Nanobody variants against a glutathione S-transferase

The nanobody covers a largely acidic surface of a gammaproteobacterial glutathione S-transferase, made of two loop stretches and parts of the neighbouring helices. All structures and outcomes here are computed rather than measured, with each effect judged from a predicted interface.

Target sequence: MLKLHGFSSSNYYNVPKLALLEKGLPFEEVVSYTGVGPKYRPEYLQKSPLGKVPCVETPEGFISESRAIFEYIERAHPEPSLLPDTPFGVAKVQEFSQFIELYFELVARRLIPNLLSGRQADPAVLKEVESGLTKAAAALPTLSSFETFAYGDQFTLADIAAILNLPVVRDVGNRFFNKDPLAAVPGLSDYCARMEERPHVKTIRADAAADRPGFMAHLKELYGI

Starting nanobody: EVQLVESGGGVVQPGGSLRLSCAASGFTLSLHKMYWYRQAAGIERELIASITYSGIIWYVDSVKGRFTISRDNSENTMYLQMNSLRAEDTGLYYCATSIENGNRYVRVWGQGTLVTVSS

Computed backbone of the complex, before any changes:
């Protein structure tokens, strides 16, 4: 049985978690609030070199990085598949997923410490994040119409990436720029509403809500708030 | 036009063997994940085997060790070698894949080939 280390409020932890749920695979959740700081757990570094979540424990050892964990899950349990049937389709799903991570989540993440701590953000960082999110939002329709799923008529890694990362982007936009940077993306609002009706997405959201007391305790320790 | 045509079905005794073929036209089979499904009377189609374009193979537990999926790229054809056949293997066997059709990603099916395992 796979053991997934992390916490349910983490968008990156939830990438492999949603993949496991959608494949109907059994796994154990091992709650681990890890991060950078003086109270970092040294034993966890043997499992995840930068102390980040998620990390999966397999019979063959530990794997860190949500994308590497997804690849392991998909290759070890290829059905039901979360990737398209062709090399081109796989590339398009990966292109979309990487676009979400690199140009939305990673950009927005520059402000996550400020969002979580309440501390004032560097004006230069605010400007760079706002510009980056604006450009990414304008480009997103080139990658998907969001008519059914993010790519074609199949639920894939592209949907997992969108479902779990775009709310972070929206939260940062609303907090620091008083607007949803995704508001004008055609089809996206209806798509998100449809995806929230999926049973496993509901499980992800419910578990995140239940994690709130532990996550808030972690934040108080991490930021002295 | 994209087509999948199954052949090789027939009547066989329990413990016997059959080799099914799935001939593809209108696309390059080796660049697609390919599937075998079966459908017993009154039951939904069941995925029984798949092979990715990169050669990753999957079987449902009920056929593992008895069935072998393979393909011949020069003939644009996929095969299902079925050994140690049982009565419960009786059904209509379909091959399938998905294709890019304009802005849509759609499933294509063959017409099926009947396998009957009876004494």
């Amino acid at each position: 049985m796979l053991k997934l280390h992390g916490f349910s409020s983490s968008n990156y932890y939830n990438v492999p978690k949603l993949a496991l749920l959608e494949k109907g695979l059994p796994f154990e959740e091992v709650v681990s609030y890890t991060g950078v700081g003086p109270k970092y757990r040294p034993e966890y570094l043997q499992k995840s070199p930068l102390g980040k979540v998620p990390c999966v424990e397999t019979p063959e050892g530990f794997i860190s990085e949500s994308r590497a964990i997804f690849e392991y899950i998909e290759r070890a349990h290829p059905e039901p598949s979360l990737l398209p049937d062709t090399p081109f389709g796989v590339a398009k799903v990966q292109e979309f997923s990487q676009f979400i991570e690199l140009y939305f989540e990673l950009v927005a993440r520059r402000l996550i410490p400020n969002l979580l701590s309440g501390r004032q953000a560097d004006p230069a960082v605010l400007k760079e994040v706002e510009s980056g999110l604006t450009k990414a939002a304008a480009a997103l329709p080139t990658l998907s119409s969001f008519e059914t799923f993010a790519y074609g008529d199949q639920f894939t890694l592209a949907d997992i990436a969108a479902i779990l990362n775009l709310p972070v982007v929206r939260d940062v936009g609303n907090r620091f720029f008083n607007k949803d940077p995704l508001a004008a993306v055609p089809g996206l609002s209806d798509y998100c509403a449809r995806m929230e009706e999926r049973p496993h997405v509901k499980t992800i959201r419910a578990d995140a809500a239940a994690d709130r007391p532990g996550f808030m305790a972690h934040l108080k320790e991490l930021y002295g708030i | 036009e994209v087509q999948l045509v199954e052949s090789g079905g027939g009547v066989v005794q329990p413990g016997g063997s059959l080799r099914l073929s799935c001939a593809a036209s209108g696309f390059t089979l080796s660049l697609h994940k390919m599937y075998w499904y079966r459908q017993a009377a009154g039951i939904e189609r069941e995925l029984i085997a798949s092979i990715t374009y990169s050669g990753i193979i999957w079987y449902v537990d009920s056929v593992k060790g008895r069935f072998t999926i393979s393909r011949d790229n020069s003939e644009n054809t996929m095969y299902l070698q079925m050994n140690s056949l049982r009565a419960e293997d009786t059904g209509l066997y379909y091959c399938a894949t998905s294709i890019e059709n304009g802005n849509r990603y759609v499933r294509v099916w063959g017409q099926g080939t009947l396998v009957t395992v009876s004494s």

Numbering runs sequentially along each chain and follows no antibody scheme. Every swap is made in the binder, on the current lead: the best design so far, initially the starting nanobody.

1. What does K33S do? In CDR1, binder Lys33 forms a salt bridge with target Glu79 and lies against Asp85, hydrogen bonded backbone to backbone. Prediction: The variant ranks far worse, with no reliable docked position. Serine probably lacks the reach and charge that Glu79 calls for.

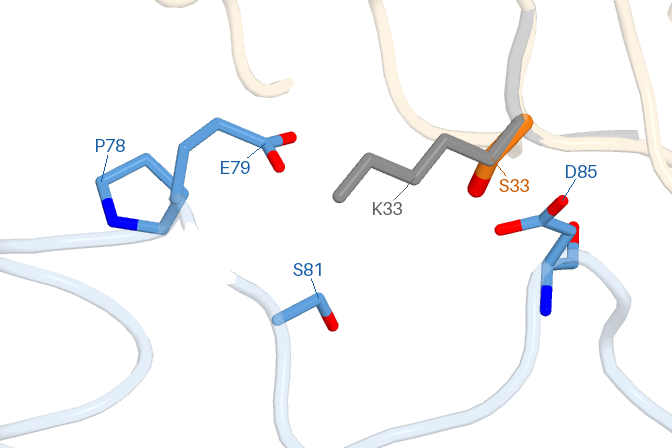
K33S laid onto the lead's pose, with the old side chain gray, the new one orange and target Pro78, Glu79, Ser81 and Asp85 blue. Throughout, dashed lines are the polar contacts of just the one model drawn; the description keeps to bonds found in a majority of the models.

2. How do Y35V, Y53W, E100D and Y105F fare together? Binder Tyr35 and Tyr105 hydrogen bond to target Asp85, Tyr53 covers target Asp85 to Pro87 and Val90, and Glu100 meets target Phe88 and Tyr151. Prediction: They are expected to hurt badly, and the binder's placement becomes uncertain. Removing two hydroxyls that bond to Asp85 may contribute.

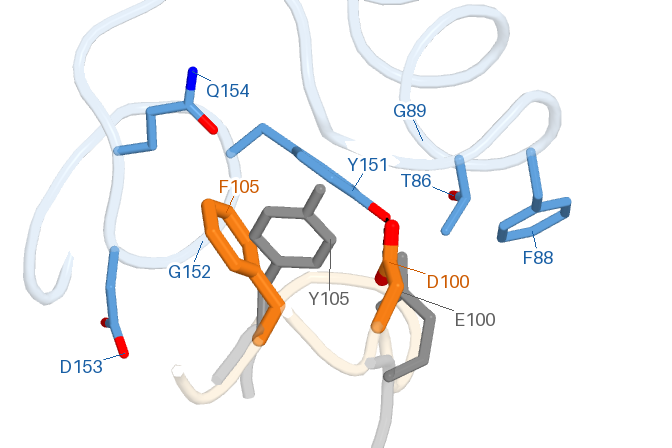
Y105F and E100D near target Thr86, Phe88 and Tyr151.

3. What about L31H, H32R, K33Q and W58E? Binder Leu31 grazes target Asp85 to Pro87, His32 rests on target Thr86, Lys33 pairs with target Glu79, and Trp58 covers target Pro78 and Glu79. Prediction: Computed affinity falls steeply, leaving no convincing complex. Losing a positive charge and adding a negative one beside Glu79 is a plausible cause.

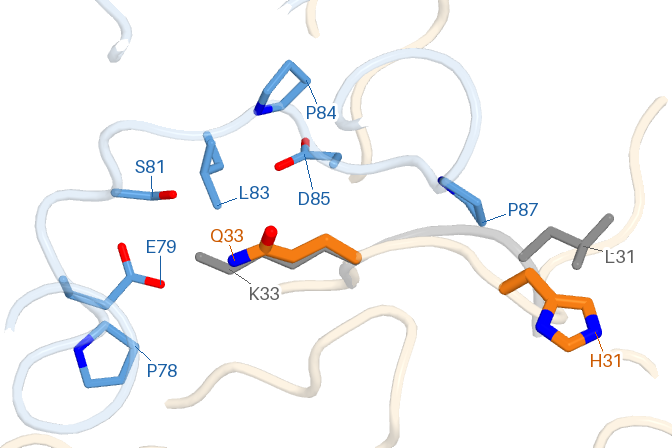
K33Q and L31H laid onto the lead's pose near target Glu79, Asp85 and Pro87.

4. What does L31R do alone? Binder Leu31 only brushes target Asp85, Thr86 and Pro87. Prediction: The modelled interaction gets much weaker, with no dependable pose. Such light contacts do not explain this, though a long, charged side chain may fit poorly beside Pro87.

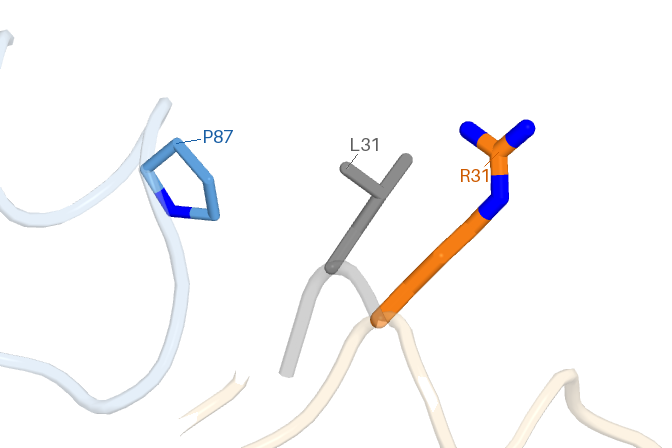
L31R beside target Pro87.

5. What follows from K33R, S98R, I99V and Y105Q? Binder Lys33 pairs with target Glu79, Ser98 and Tyr105 bond to target Asp85, and Ile99 has no lasting contact. Prediction: The ranking is about unchanged, so the lead stays. Arg33 adds a salt bridge to target Glu74, Arg98 bridges target Asp85 and Asp153, and Gln105 bonds to target Thr86. Binder Arg107 loses its bridge to Asp85, so gains and losses may cancel.

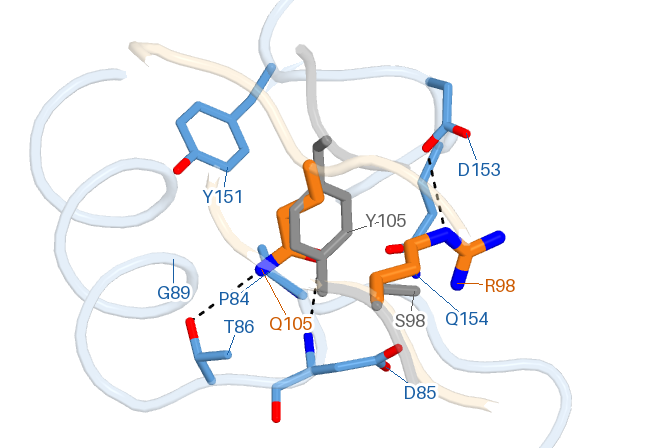
Y105Q and S98R near target Asp85, Thr86 and Asp153.

6. How does H32K with W58I compare? Binder His32 leans on target Thr86, and Trp58 on target Pro78 and Glu79. Prediction: The pair is expected to reduce affinity sharply, and no clear binding mode emerges. Isoleucine may be a poor substitute for a flat ring, although Lys32 could also be responsible.

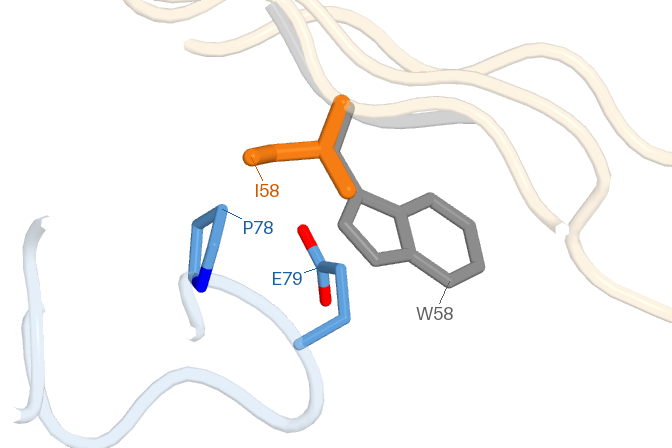
W58I laid onto the lead's pose beside target Pro78 and Glu79.

7. What comes of L31I, Y35R, W58Y and Y105Q? Binder Leu31 grazes target Pro87, Tyr35 bonds to target Asp85, Trp58 covers target Pro78 and Glu79, and Tyr105 lies against target Pro84 and Tyr151. Prediction: This variant ranks better and becomes the current lead, with all four swaps. Arg35 forms salt bridges with target Glu79 and Asp85, Ile31 meets Pro87, Tyr58 stays on Glu79, and Gln105 bonds to target Gln154. One arginine pairing with two acids is a likely reason, but no swap is isolated.

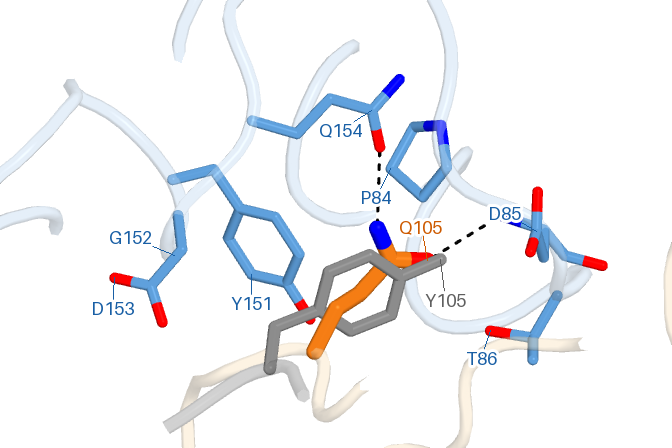
Y105Q near target Pro84, Asp85, Tyr151 and Gln154.

8. Does Q105N matter? In CDR3, binder Gln105 touches target Pro84 and hydrogen bonds to Gln154 and the Asp85 backbone. Prediction: Modelled affinity holds about level, and the lead keeps glutamine. The shorter asparagine only skims target Tyr151 to Gln154, which suggests that glutamine's bonds add little overall.

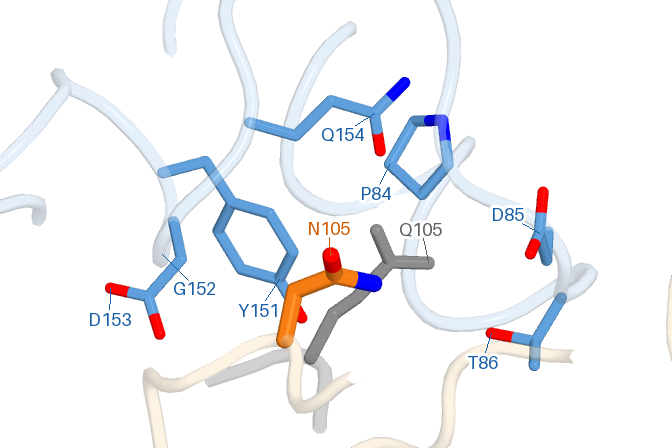
Q105N near target Pro84, Asp85 and Gln154.

9. What do Y58N and S98Y do? Binder Tyr58 rests on target Glu79, while Ser98 hydrogen bonds to target Asp85. Prediction: The variant ranks far worse and cannot be placed reliably. Losing the ring at 58 may matter, or a rigid ring at 98 may crowd a spot where flexible arginine fits.

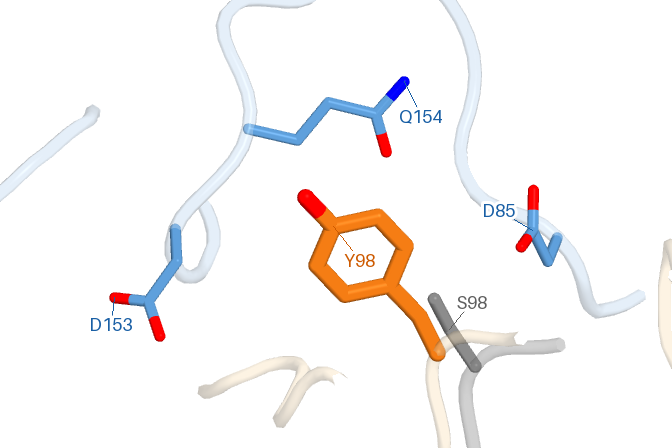
S98Y near target Asp85, Asp153 and Gln154.

10. How about K33R with R35S? Binder Lys33 pairs with target Glu79, and Arg35 with both Glu79 and Asp85. Prediction: The modelled interaction gets weaker. Arg33 bridges target Glu74, Glu79 and Asp85, but Ser35 makes no stable contact, and binder Arg104 loses target Glu147. Extra bridges from position 33 apparently cannot replace those from 35.

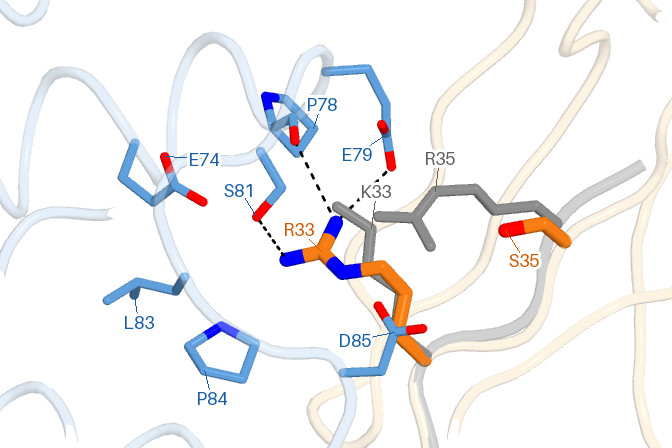
K33R and R35S near target Glu74, Glu79 and Asp85.

11. What happens with Q105E? Binder Gln105 sits on target Pro84, bonding to Gln154 and the Asp85 backbone. Prediction: The swap is expected to enhance affinity and joins the lead. Glu105 lies along target Pro84 to Thr86, bonding to the backbones of Asp85 and Thr86 and to the Thr86 side chain. Carboxylates are good hydrogen bond acceptors, which probably outweighs repulsion from nearby Asp85. Binder Arg107 also regains its bridge to that acid.

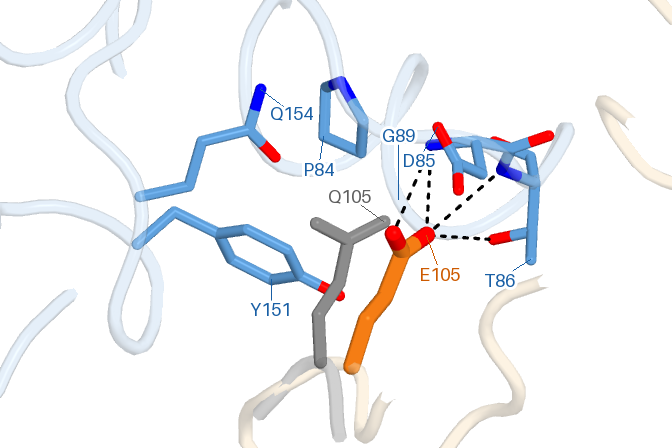
Q105E near target Pro84, Asp85 and Thr86.

12. Where do K33R and E100D land? Binder Lys33 engages target Pro78, Glu79 and Asp85, while Glu100 rests on target Phe88 and bonds to Thr86, Gly89 and Tyr151. Prediction: The variant ranks about the same and is not carried forward. Arg33 adds bridges to target Glu74 and Asp85, whereas Asp100 keeps only the Tyr151 hydrogen bond while still touching Phe88. The effects may offset each other, or both may be small.

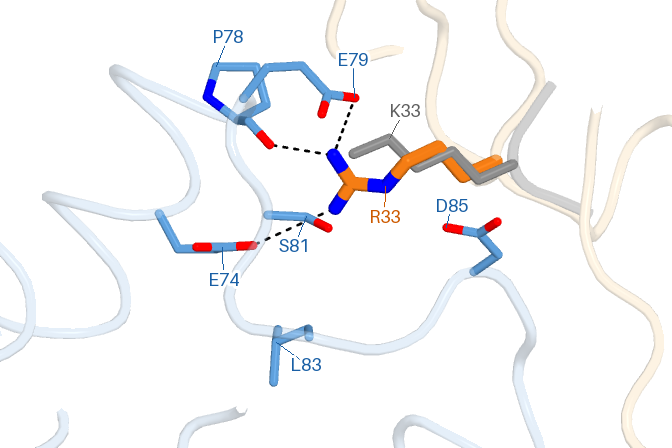
K33R near target Glu74, Glu79 and Asp85.

13. What is the effect of R35Y, I57V, S98T and R104G? Binder Arg35 bridges target Glu79 and Asp85, Ile57 grazes target Pro78, Ser98 bonds to Asp85, and Arg104 pairs with target Asp153. Prediction: Expected affinity falls a long way. Tyr35 and Thr98 hydrogen bond to Asp85 and Val57 still grazes Pro78, but Gly104 loses touch with the target. Removing two arginines from an acidic interface is the likeliest cause.

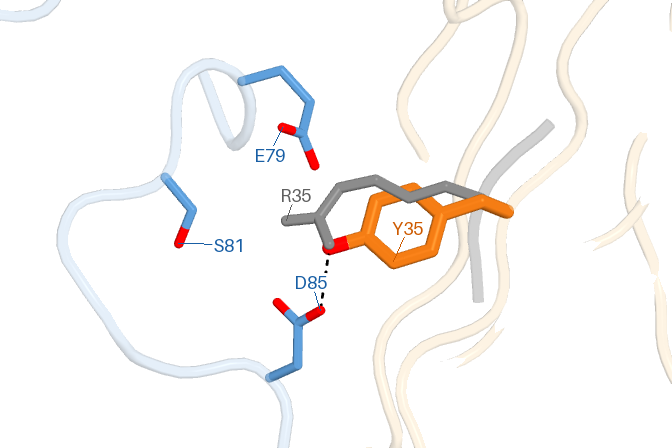
R35Y near target Glu79, Ser81 and Asp85.

14. How do I31L and Y53F fare? In the current lead, binder Ile31 only brushes target Asp85 to Pro87, and Tyr53 in CDR2 rests on Pro87. Prediction: The modelled interaction gets stronger, and both swaps enter the lead. Leu31 stays peripheral, while Phe53 covers target Asp85, Thr86, Pro87 and Val90. Without its hydroxyl, the ring may settle better on this partly nonpolar patch, though neither swap is tested alone.

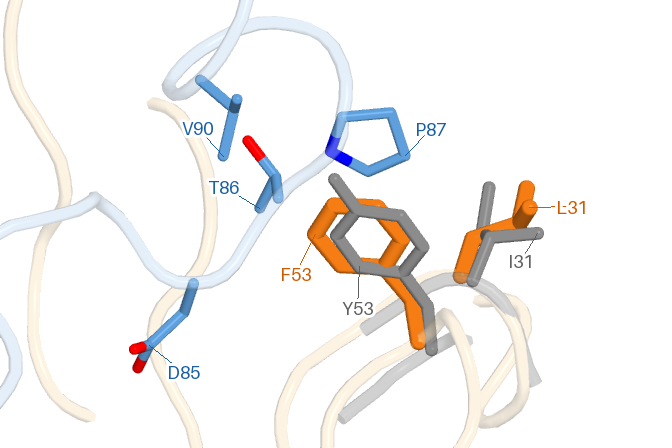
Y53F and I31L near target Asp85, Thr86, Pro87 and Val90.

15. What does Y58R do? Binder Tyr58 lies against target Glu79. Prediction: The swap is expected to hurt greatly. Arg58 touches target Pro78 and Glu79 without forming a salt bridge, and binder Ile56 loses contact with Pro78. This position seems to suit an aromatic ring more than another positive charge.

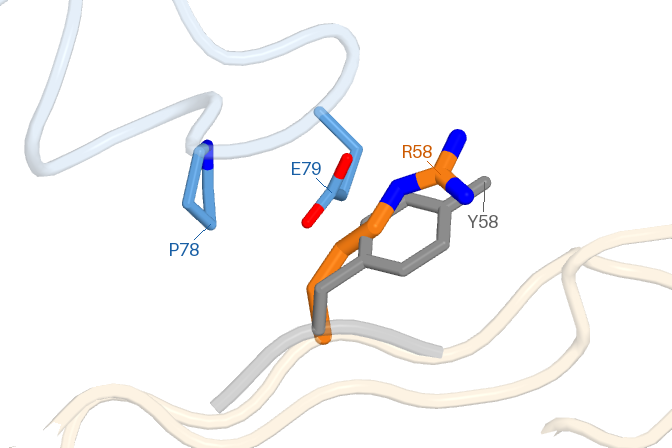
Y58R beside target Pro78 and Glu79.

16. What about K33R, R35Y, N103P and R107N? Binder Lys33 and Arg35 engage target Glu79 and Asp85, Asn103 skims target Ser145, Tyr151 and Gly152, and Arg107 now only brushes Asp85. Prediction: The variant ranks far worse, with no trustworthy pose. Losing Arg35 probably contributes, and proline may also distort CDR3.

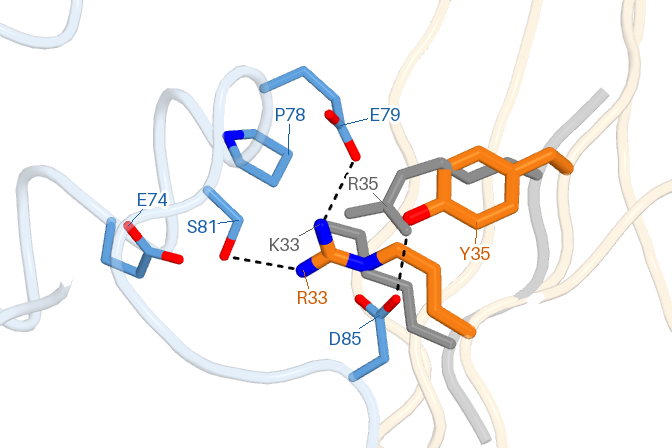
K33R and R35Y near target Glu74, Glu79 and Asp85.

The best design overall is variant 14, which differs from the start by Y35R, Y53F, W58Y and Y105E. It ranks far better than the start, and its interface is predicted with confidence.

Final sequence: EVQLVESGGGVVQPGGSLRLSCAASGFTLSLHKMRWYRQAAGIERELIASITFSGIIYYVDSVKGRFTISRDNSENTMYLQMNSLRAEDTGLYYCATSIENGNREVRVWGQGTLVTVSS

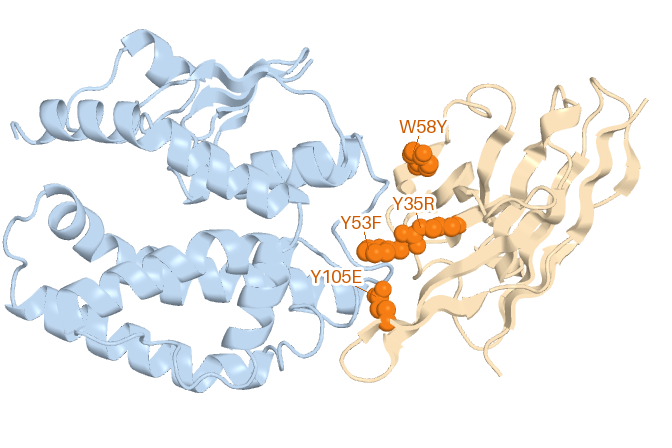
The whole final complex, with the target pale blue, the binder pale orange and side chains that differ from the start as orange spheres.

The predictions favor a binder that places positive charge against target Glu79 and Asp85. Binder position 35 prefers arginine, and position 33 needs a long basic side chain, with arginine apparently able to stand in for lysine. In CDR3, the best design uses Ser98 to bond to Asp85, Glu105 to bond to the target's Asp85 and Thr86 backbone, and Arg104 to pair with target Glu147 and Asp153.

Around this polar core, the predictions favor aromatic rings: binder Phe53 over target Pro87 and Val90, and Tyr58 against target Glu79. They argue against serine at 33, arginine at 31 or 58, and combinations that remove Arg35 or the ring at 58. Even on this acidic surface, where a charge sits appears to matter more to predicted affinity than how much positive charge the binder carries.